The target is a UPF0033 domain-containing protein from Actinomycetota.

Target sequence: MTDAPTGREVAVEVDASGMSCPMPVIELAKAVEGVAVGQIVRLLATDPAAKVDVPVWCRMQRQELTGQVERDRVWHFEVRRAH

Starting nanobody, numbered sequentially along the chain: EVQLLESGGGEVQPGGSLRLSCAASGFTFSDYLMSWYRQAPGKQREWVSTIRSDGRAYYAESVKGRFTISRDNAKNTLYLQMSSLRAEDTAVYYCAATKPRGNYTLIGNEGMVDYWGQGTLVTVKP

Computed backbone of the complex, before any changes:
């Protein structure tokens, strides 16, 4: 199902760089609500709190955190809308 | 009044190159997110590439390293340089424009595209 998401599953990239808690998670939530079930939101964040807040939000909201990498002091989260 | 007019399609041999153009009118081209999509016969339309107003580009994995998206904001024209073409690249290619949404970049969500072109056919002969 998600085996080769050639751009079709990542529906939106949201740049929350420079935003402080809780704003990156608020932006993530808005974006997830705006995509179809099965699609992925990519969130960019620089606030270190996001490393805790995003996984916690995904767990609490039953959304799927499918990726988390840091590149050049920017955290890249990929979250698939599960419902 | 909005128009997106694709051109540059045609027949090409495997390994060949083509350059697609999309002439835009009726909106402020330099403000819009511009994309290419393609639809092969009998398949769903798929996202190919997107370029932001600031020039940052995104590519589907299937075309990365072979296709280059670009835009000329002074000429209101979007381009797709295709190289190393393969039979699976045969499709109708569509120009697409999406209104900017602040810090959001739409990558493969065709449901949020605001304007579509009519398409130009690219055929890669076996």
């Amino acid at each position: 199902m998600t085996d080769a998401p050639t751009g079709r599953e990542v529906a939106v990239e949201v740049d929350a760089s420079g935003m402080s808690c809780p704003m990156p998670v608020i932006e993530l939530a808005k974006a997830v609500e705006g995509v179809a079930v099965g699609q992925i939101v990519r969130l960019l964040a620089t606030d270190p709190a996001a490393k805790v807040d995003v996984p916690v939000w995904c767990r609490m909201q039953r959304q799927e955190l499918t990726g988390q990498v840091e590149r050049d002091r920017v955290w890249h989260f990929e979250v698939r809308r599960a419902h | 009044e909005v128009q997106l007019l694709e051109s540059g399609g045609g027949e090409v041999q495997p390994g060949g190159s083509l350059r697609l153009s999309c002439a835009a009118s009726g909106f402020t081209f330099s403000d819009y997110l511009m994309s290419w999509y393609r639809q092969a016969p009998g398949k769903q339309r798929e996202w190919v590439s997107t370029i932001r107003s600031d020039g940052r580009a995104y590519y589907a994995e299937s075309v990365k390293g072979r296709f280059t998206i670009s835009r000329d904001n002074a000429k209101n024209t979007l381009y797709l340089q295709m190289s190393s073409l393969r039979a699976e690249d045969t499709a109708v290619y569509y120009c697409a424009a999406t209104k900017p949404r602040g810090n959001y970049t739409l990558i493969g969500n065709e449901g949020m595209v605001d304007y579509w072109g009519q398409g130009t056919l690219v055929t890669v002969k076996p």

All structures and binding changes described here are computational predictions, not experimental observations.

The first candidate pairs Y58L in the binder's CDR2 with Y104H in its CDR3, and the binder ends up with far weaker predicted binding. In the starting design, Y58 lies against target E13 and hydrogen-bonds to it, while Y104 rests on target V12, V14 and A31. The variant cannot be placed reliably on the target, so its contacts are unknown, and neither swap can be blamed alone. The starting design remains the current lead.

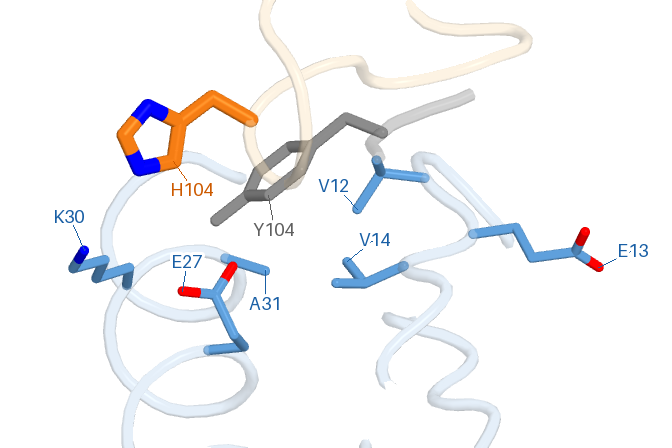
Y104H laid onto the earlier design's pose, with the old side chain gray, the new one orange and target V12, E13, V14, E27, K30 and A31 blue. The close-ups each come from a single predicted structure, whose polar contacts are dashed; the text goes by what most predictions agree on, which may be fewer bonds.

For the L106I variant, in CDR3, predicted affinity improves greatly. Both leucine and isoleucine only graze target A11 and V12, so the contacts do not explain the gain. The flanking binder residues pair backbone to backbone with the target, and a β-branched side chain may favor that extended shape. L106I is carried forward.

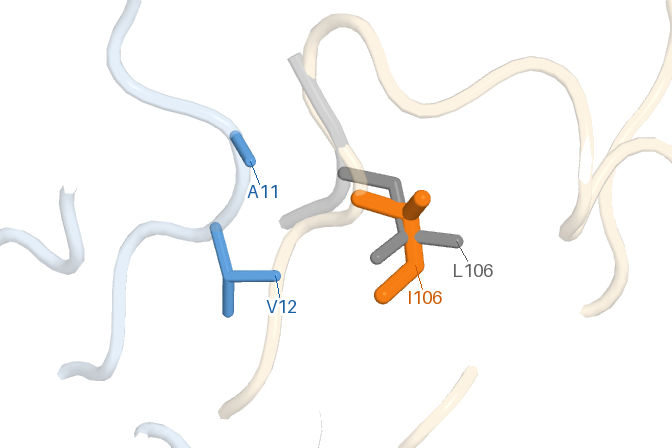
L106I beside target A11 and V12.

The next candidate puts L33T and G108N on the binder; computed affinity increases relative to the current lead. Position 33, in CDR1, has no lasting target contact before or after. In CDR3, G108 only brushes target V10 and A11, whereas N108 forms a backbone-to-backbone hydrogen bond with A11. Binder R52 also gains a salt bridge to target E13. Longer backbone pairing is a plausible cause, though the swaps are not tested separately. Both join the current lead.

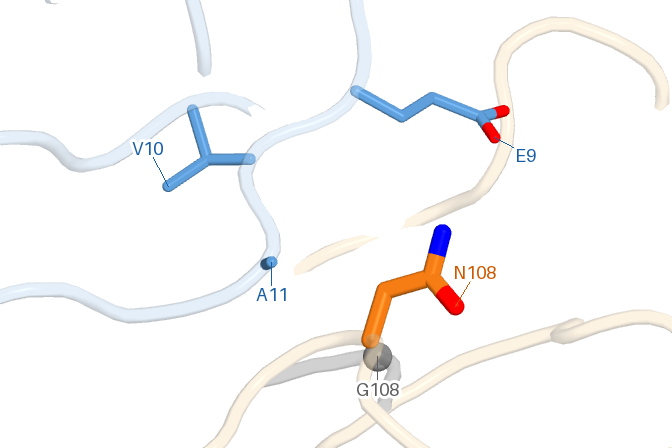
G108N with target E9, V10 and A11.

As for N103H with I107L, both in CDR3, the binder is predicted to bind worse. H103 keeps the main-chain pairing with target D15 and meets target M19, but loses the asparagine's other D15 contacts and its hydrogen bond to target E27. L107 holds on to target V10 and A11 but no longer touches E13, and binder R52 loses its salt bridge. The lost polar contacts may outweigh new packing by binder Y104 and N109.

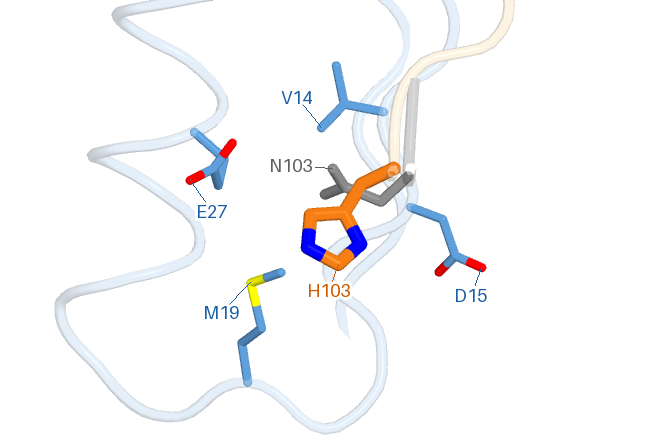
N103H among target V14, D15, M19 and E27.

For the A57Q variant, modelled affinity holds steady. Neither alanine nor the longer, polar glutamine makes a persistent target contact from this CDR2 position, which fits the lack of effect. The current lead keeps A57.

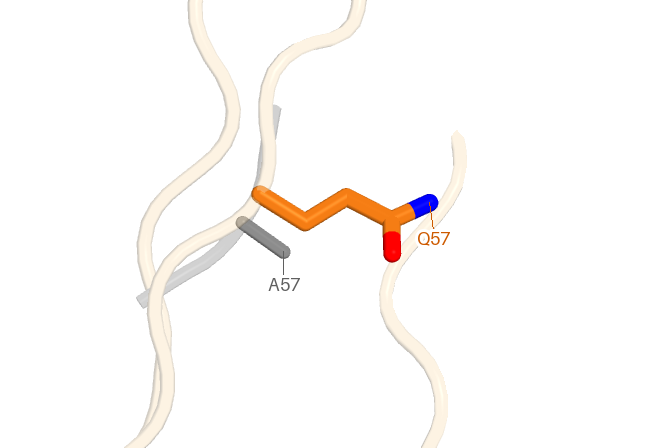
A57Q, with no target residue near enough to draw.

With T105H in the binder's CDR3, expected affinity roughly matches the current lead. The backbone hydrogen bond to target E13 survives, and histidine adds packing against that residue. Binder R56 also loses its like-charge approach to target R42. These changes bring no evident net benefit, and T105 stays.

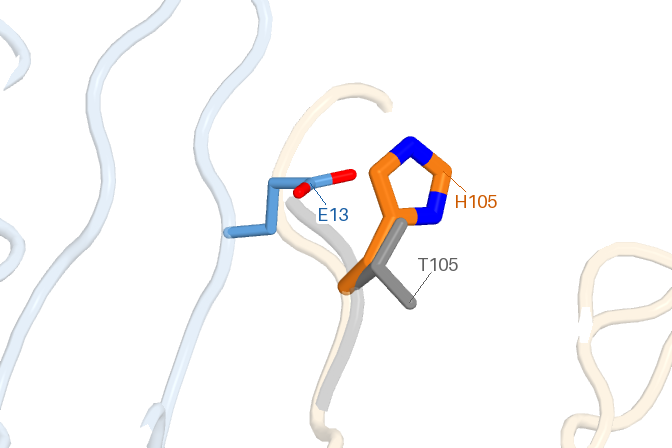
T105H next to target E13.

As for Y58N with I106M, the binder ends up binding worse in the prediction. In the current lead, Y58 lies against target D3 and E13 and hydrogen-bonds to E13; the shorter asparagine keeps none of this. M106 and binder Y104 gain packing against target V12, while binder R52 replaces R56 near the like-charged target R42. Losing either the aromatic ring or the β-branch at 106 could be the cost, and neither swap is kept.

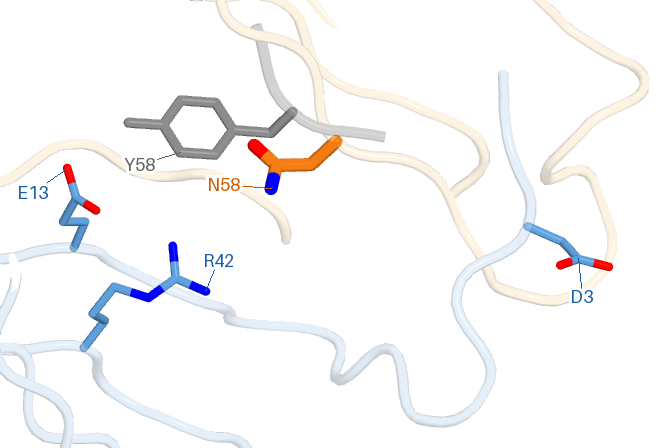
Y58N with target D3, E13 and R42.

For the I107Y variant, predicted affinity declines sharply. I107 sits against target V10 and E13 while its backbone bonds to target A11. The tyrosine variant yields no trustworthy bound arrangement, so there are no new contacts to compare. One inference is that the ring is too bulky for a site where the two backbones run so close.

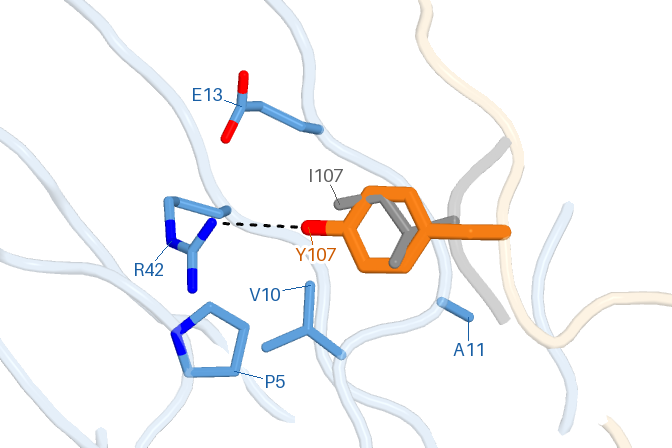
I107Y with target P5, V10, A11, E13 and R42.

Another candidate places N109P in the binder's CDR3; computed affinity falls far below that of the current lead. N109 only skims target A11, V12, G34, V35 and Q39, while proline settles against A11. Binder Y104 trades a hydrogen bond to target E27 for one to the backbone of target A31, and gains packing on target V12. Proline's rigid backbone may distort the loop at a cost that the new contacts cannot repay.

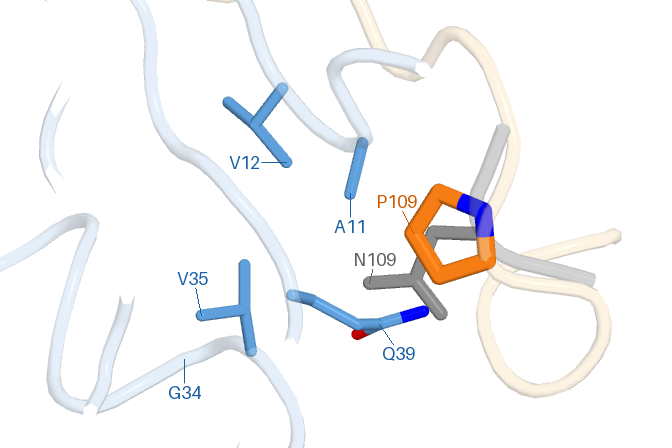
N109P near target A11, V12, G34, V35 and Q39.

As for N108V, the binder is expected to bind far worse. The backbone hydrogen bond to target A11 remains, and binder Y104 even gains contact with target V12, so the contacts leave the drop unexplained. Asparagine, like the original glycine, readily adopts backbone angles that are difficult for valine, which may matter at this point in the loop.

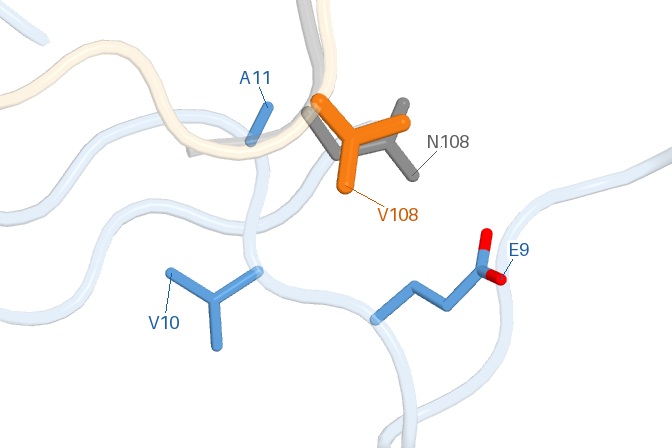
N108V alongside target E9, V10 and A11.

For the variant combining Y58N and N109F, modelled affinity is about unchanged. N58 gives up the tyrosine's contacts with target D3 and E13 and only brushes target R42. F109 packs against target V35 and Q39, which asparagine hardly reaches. Binder Y104 loses a hydrogen bond to target E27, and binder R52 replaces R56 near target R42. The new aromatic packing may offset a loss at 58, but neither swap is isolated, and neither is adopted.

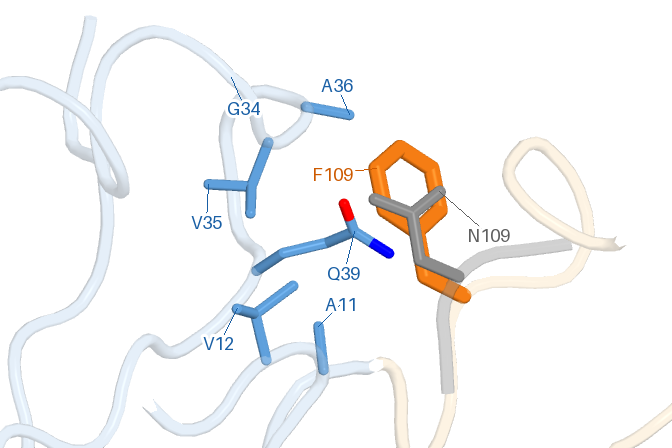
N109F with target A11, V12, G34, V35, A36 and Q39.

With I107V on the binder, predicted affinity stays level with the current lead. Valine keeps the backbone bond to target A11 but loses isoleucine's packing against target V10 and E13. That packing appears dispensable when a compact, β-branched residue preserves the backbone pairing. The current lead retains I107.

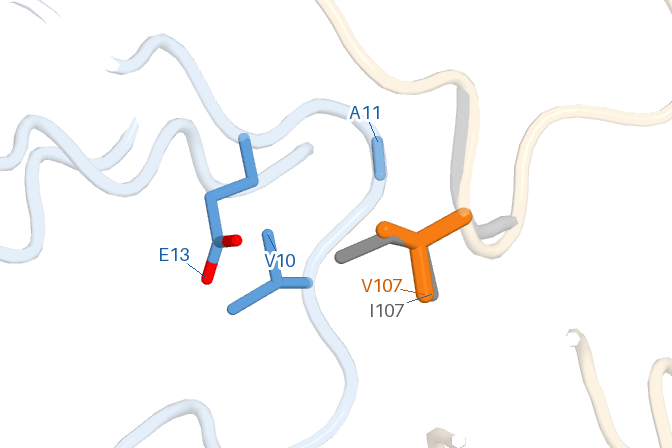
I107V beside target V10, A11 and E13.

As for Y104D, the binder ends up with much weaker computed binding. In the current lead, Y104 covers target V14 and A31 and hydrogen-bonds to both the backbone and side chain of target E27. No dependable placement emerges for the aspartate variant. A negative charge is probably unwelcome on a nonpolar patch with a glutamate alongside.

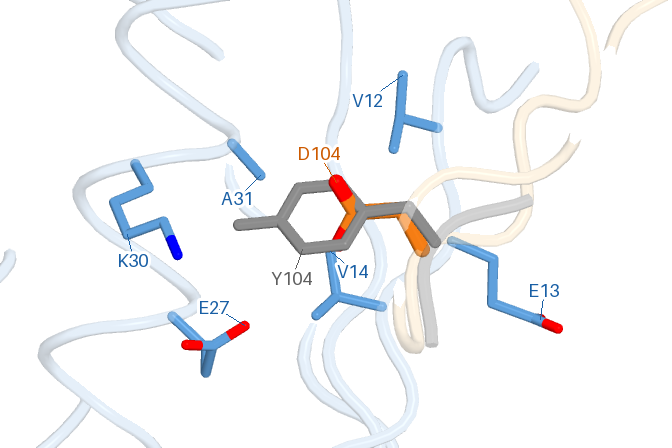
Y104D laid onto the earlier design's pose, with target V12, E13, V14, E27, K30 and A31.

For the T105I variant, expected affinity declines. The backbone bond to target E13 persists, and binder R56 is no longer close to the like-charged target R42, so the contacts offer no clear cause. Since histidine is tolerated here, the position may prefer a polar side chain beside the target's glutamate.

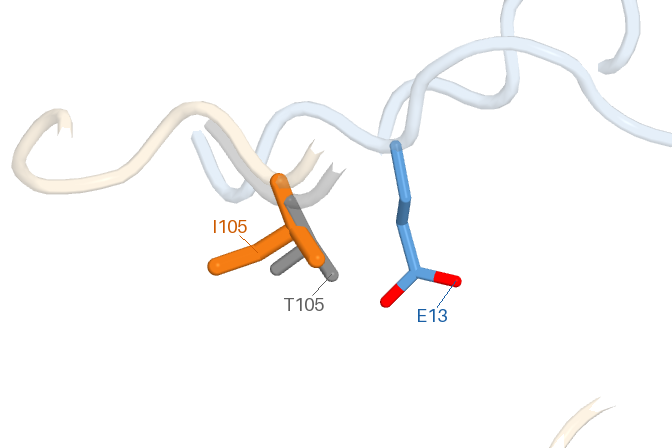
T105I next to target E13.

The next candidate puts Y104A on the binder; predicted affinity is about equal to that of the current lead. Alanine makes only glancing contact with target V12, E13 and V14, giving up the ring's packing and its hydrogen bonds to target E27. This suggests that the Y104D penalty comes from introducing aspartate more than from removing tyrosine. Y104 stays, though its many contacts do not make it essential.

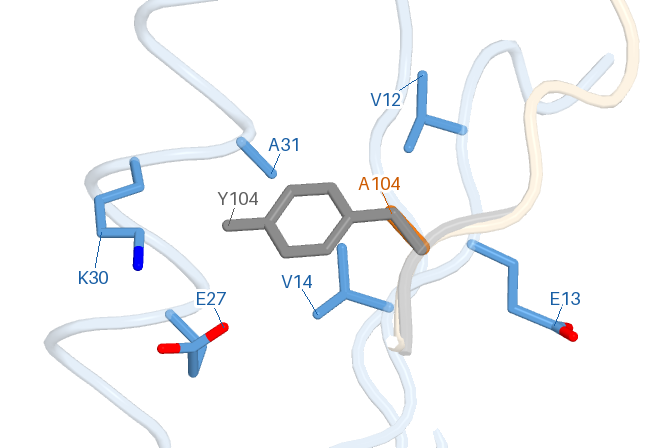
Y104A among target V12, E13, V14, E27, K30 and A31.

As for T105P with I106V, the binder is modelled as binding far worse. In the current lead, T105 pairs with the backbone of target E13, and I106 lightly touches target A11 and V12. The variant has no reliable bound structure. Proline lacks an amide hydrogen and could break the pairing, though a contribution from valine cannot be excluded.

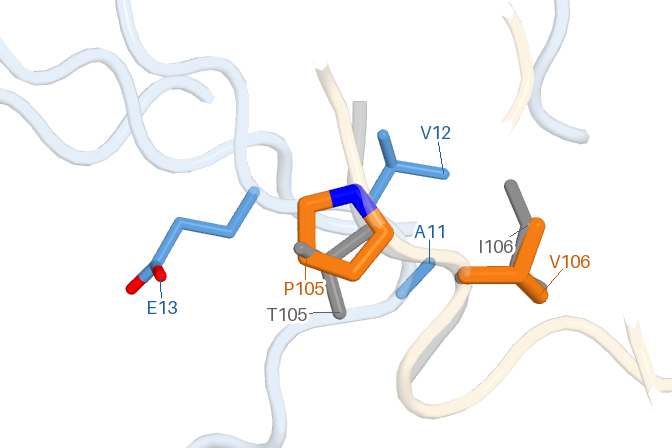
T105P and I106V with target A11, V12 and E13.

For the A57Y variant, computed affinity holds steady. Even a large aromatic side chain finds no stable target contact here, just as alanine and glutamine find none. The swap is not carried forward.

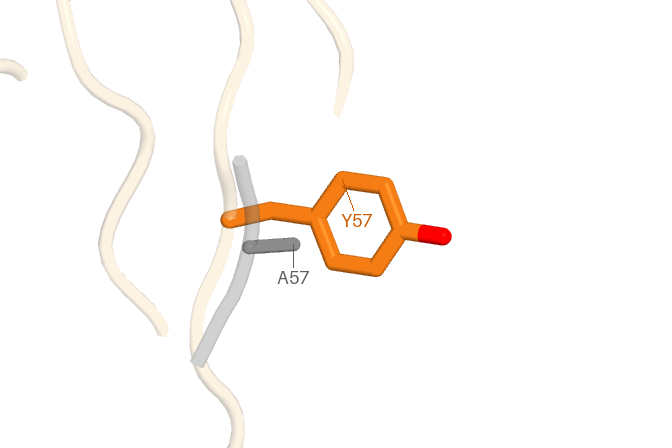
A57Y, with no target residue close enough to show.

With R56Y in the binder's CDR2, predicted affinity is comparable to the current lead. R56 rests against target M1 and forms a salt bridge with target D3, but also sits near the positive target R42. Tyrosine has no lasting target contact. Attraction and repulsion may be lost in similar measure, or these contacts may simply count for little. R56 is retained.

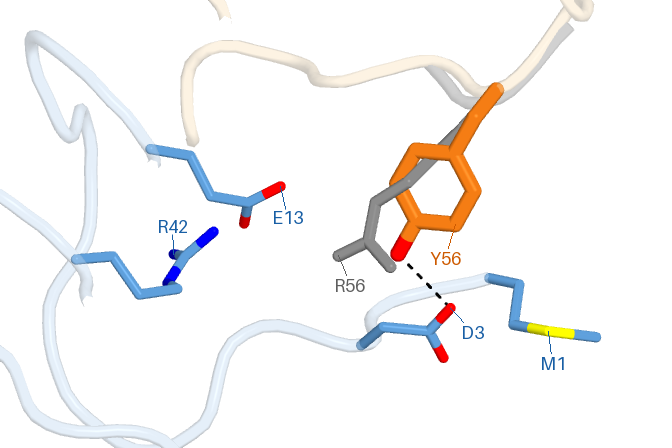
R56Y with target M1, D3, E13 and R42.

The best design overall carries L33T, L106I and G108N. It is predicted to bind far better than the starting nanobody, and its interface is modelled with confidence.

Final sequence: EVQLLESGGGEVQPGGSLRLSCAASGFTFSDYTMSWYRQAPGKQREWVSTIRSDGRAYYAESVKGRFTISRDNAKNTLYLQMSSLRAEDTAVYYCAATKPRGNYTIINNEGMVDYWGQGTLVTVKP

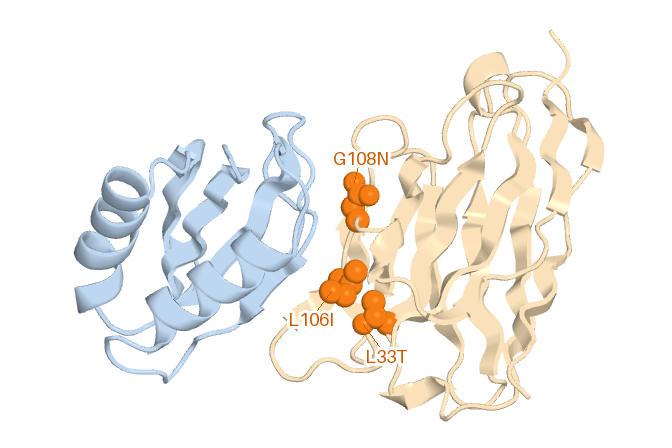
The whole final complex, with the target pale blue, the binder pale orange and the side chains that differ from the start as orange spheres.

The predictions favor a binder whose CDR3 runs along the target from A11 to D15, backbone to backbone. Binder N103 pairs with target D15, binder T105 with target E13, and binder I107 and N108 with target A11. Side chains seem to matter largely for how they support this arrangement. Isoleucine at binder position 106 is the clearest gain despite making little contact. Position 107 suits isoleucine or valine, 105 suits the polar threonine or histidine, and 108 suits asparagine. At 103, asparagine also reaches target E27, although its only replacement comes with a second swap. Position 104, facing target V14 and A31, accepts tyrosine or alanine.

Around this core, binder R52 and Y58 engage target E13 with a positive charge and a hydrogen-bonding aromatic side chain, and framework W47 and E61 meet target E9, though none of these contributions is isolated. Binder positions 56 and 57 tolerate the swaps tried, and phenylalanine at 109 can reach target V35 and Q39. Within CDR3, the predictions argue against aspartate at 104, isoleucine at 105, a bulky tyrosine at 107, valine at 108, and proline at 109 and probably at 105.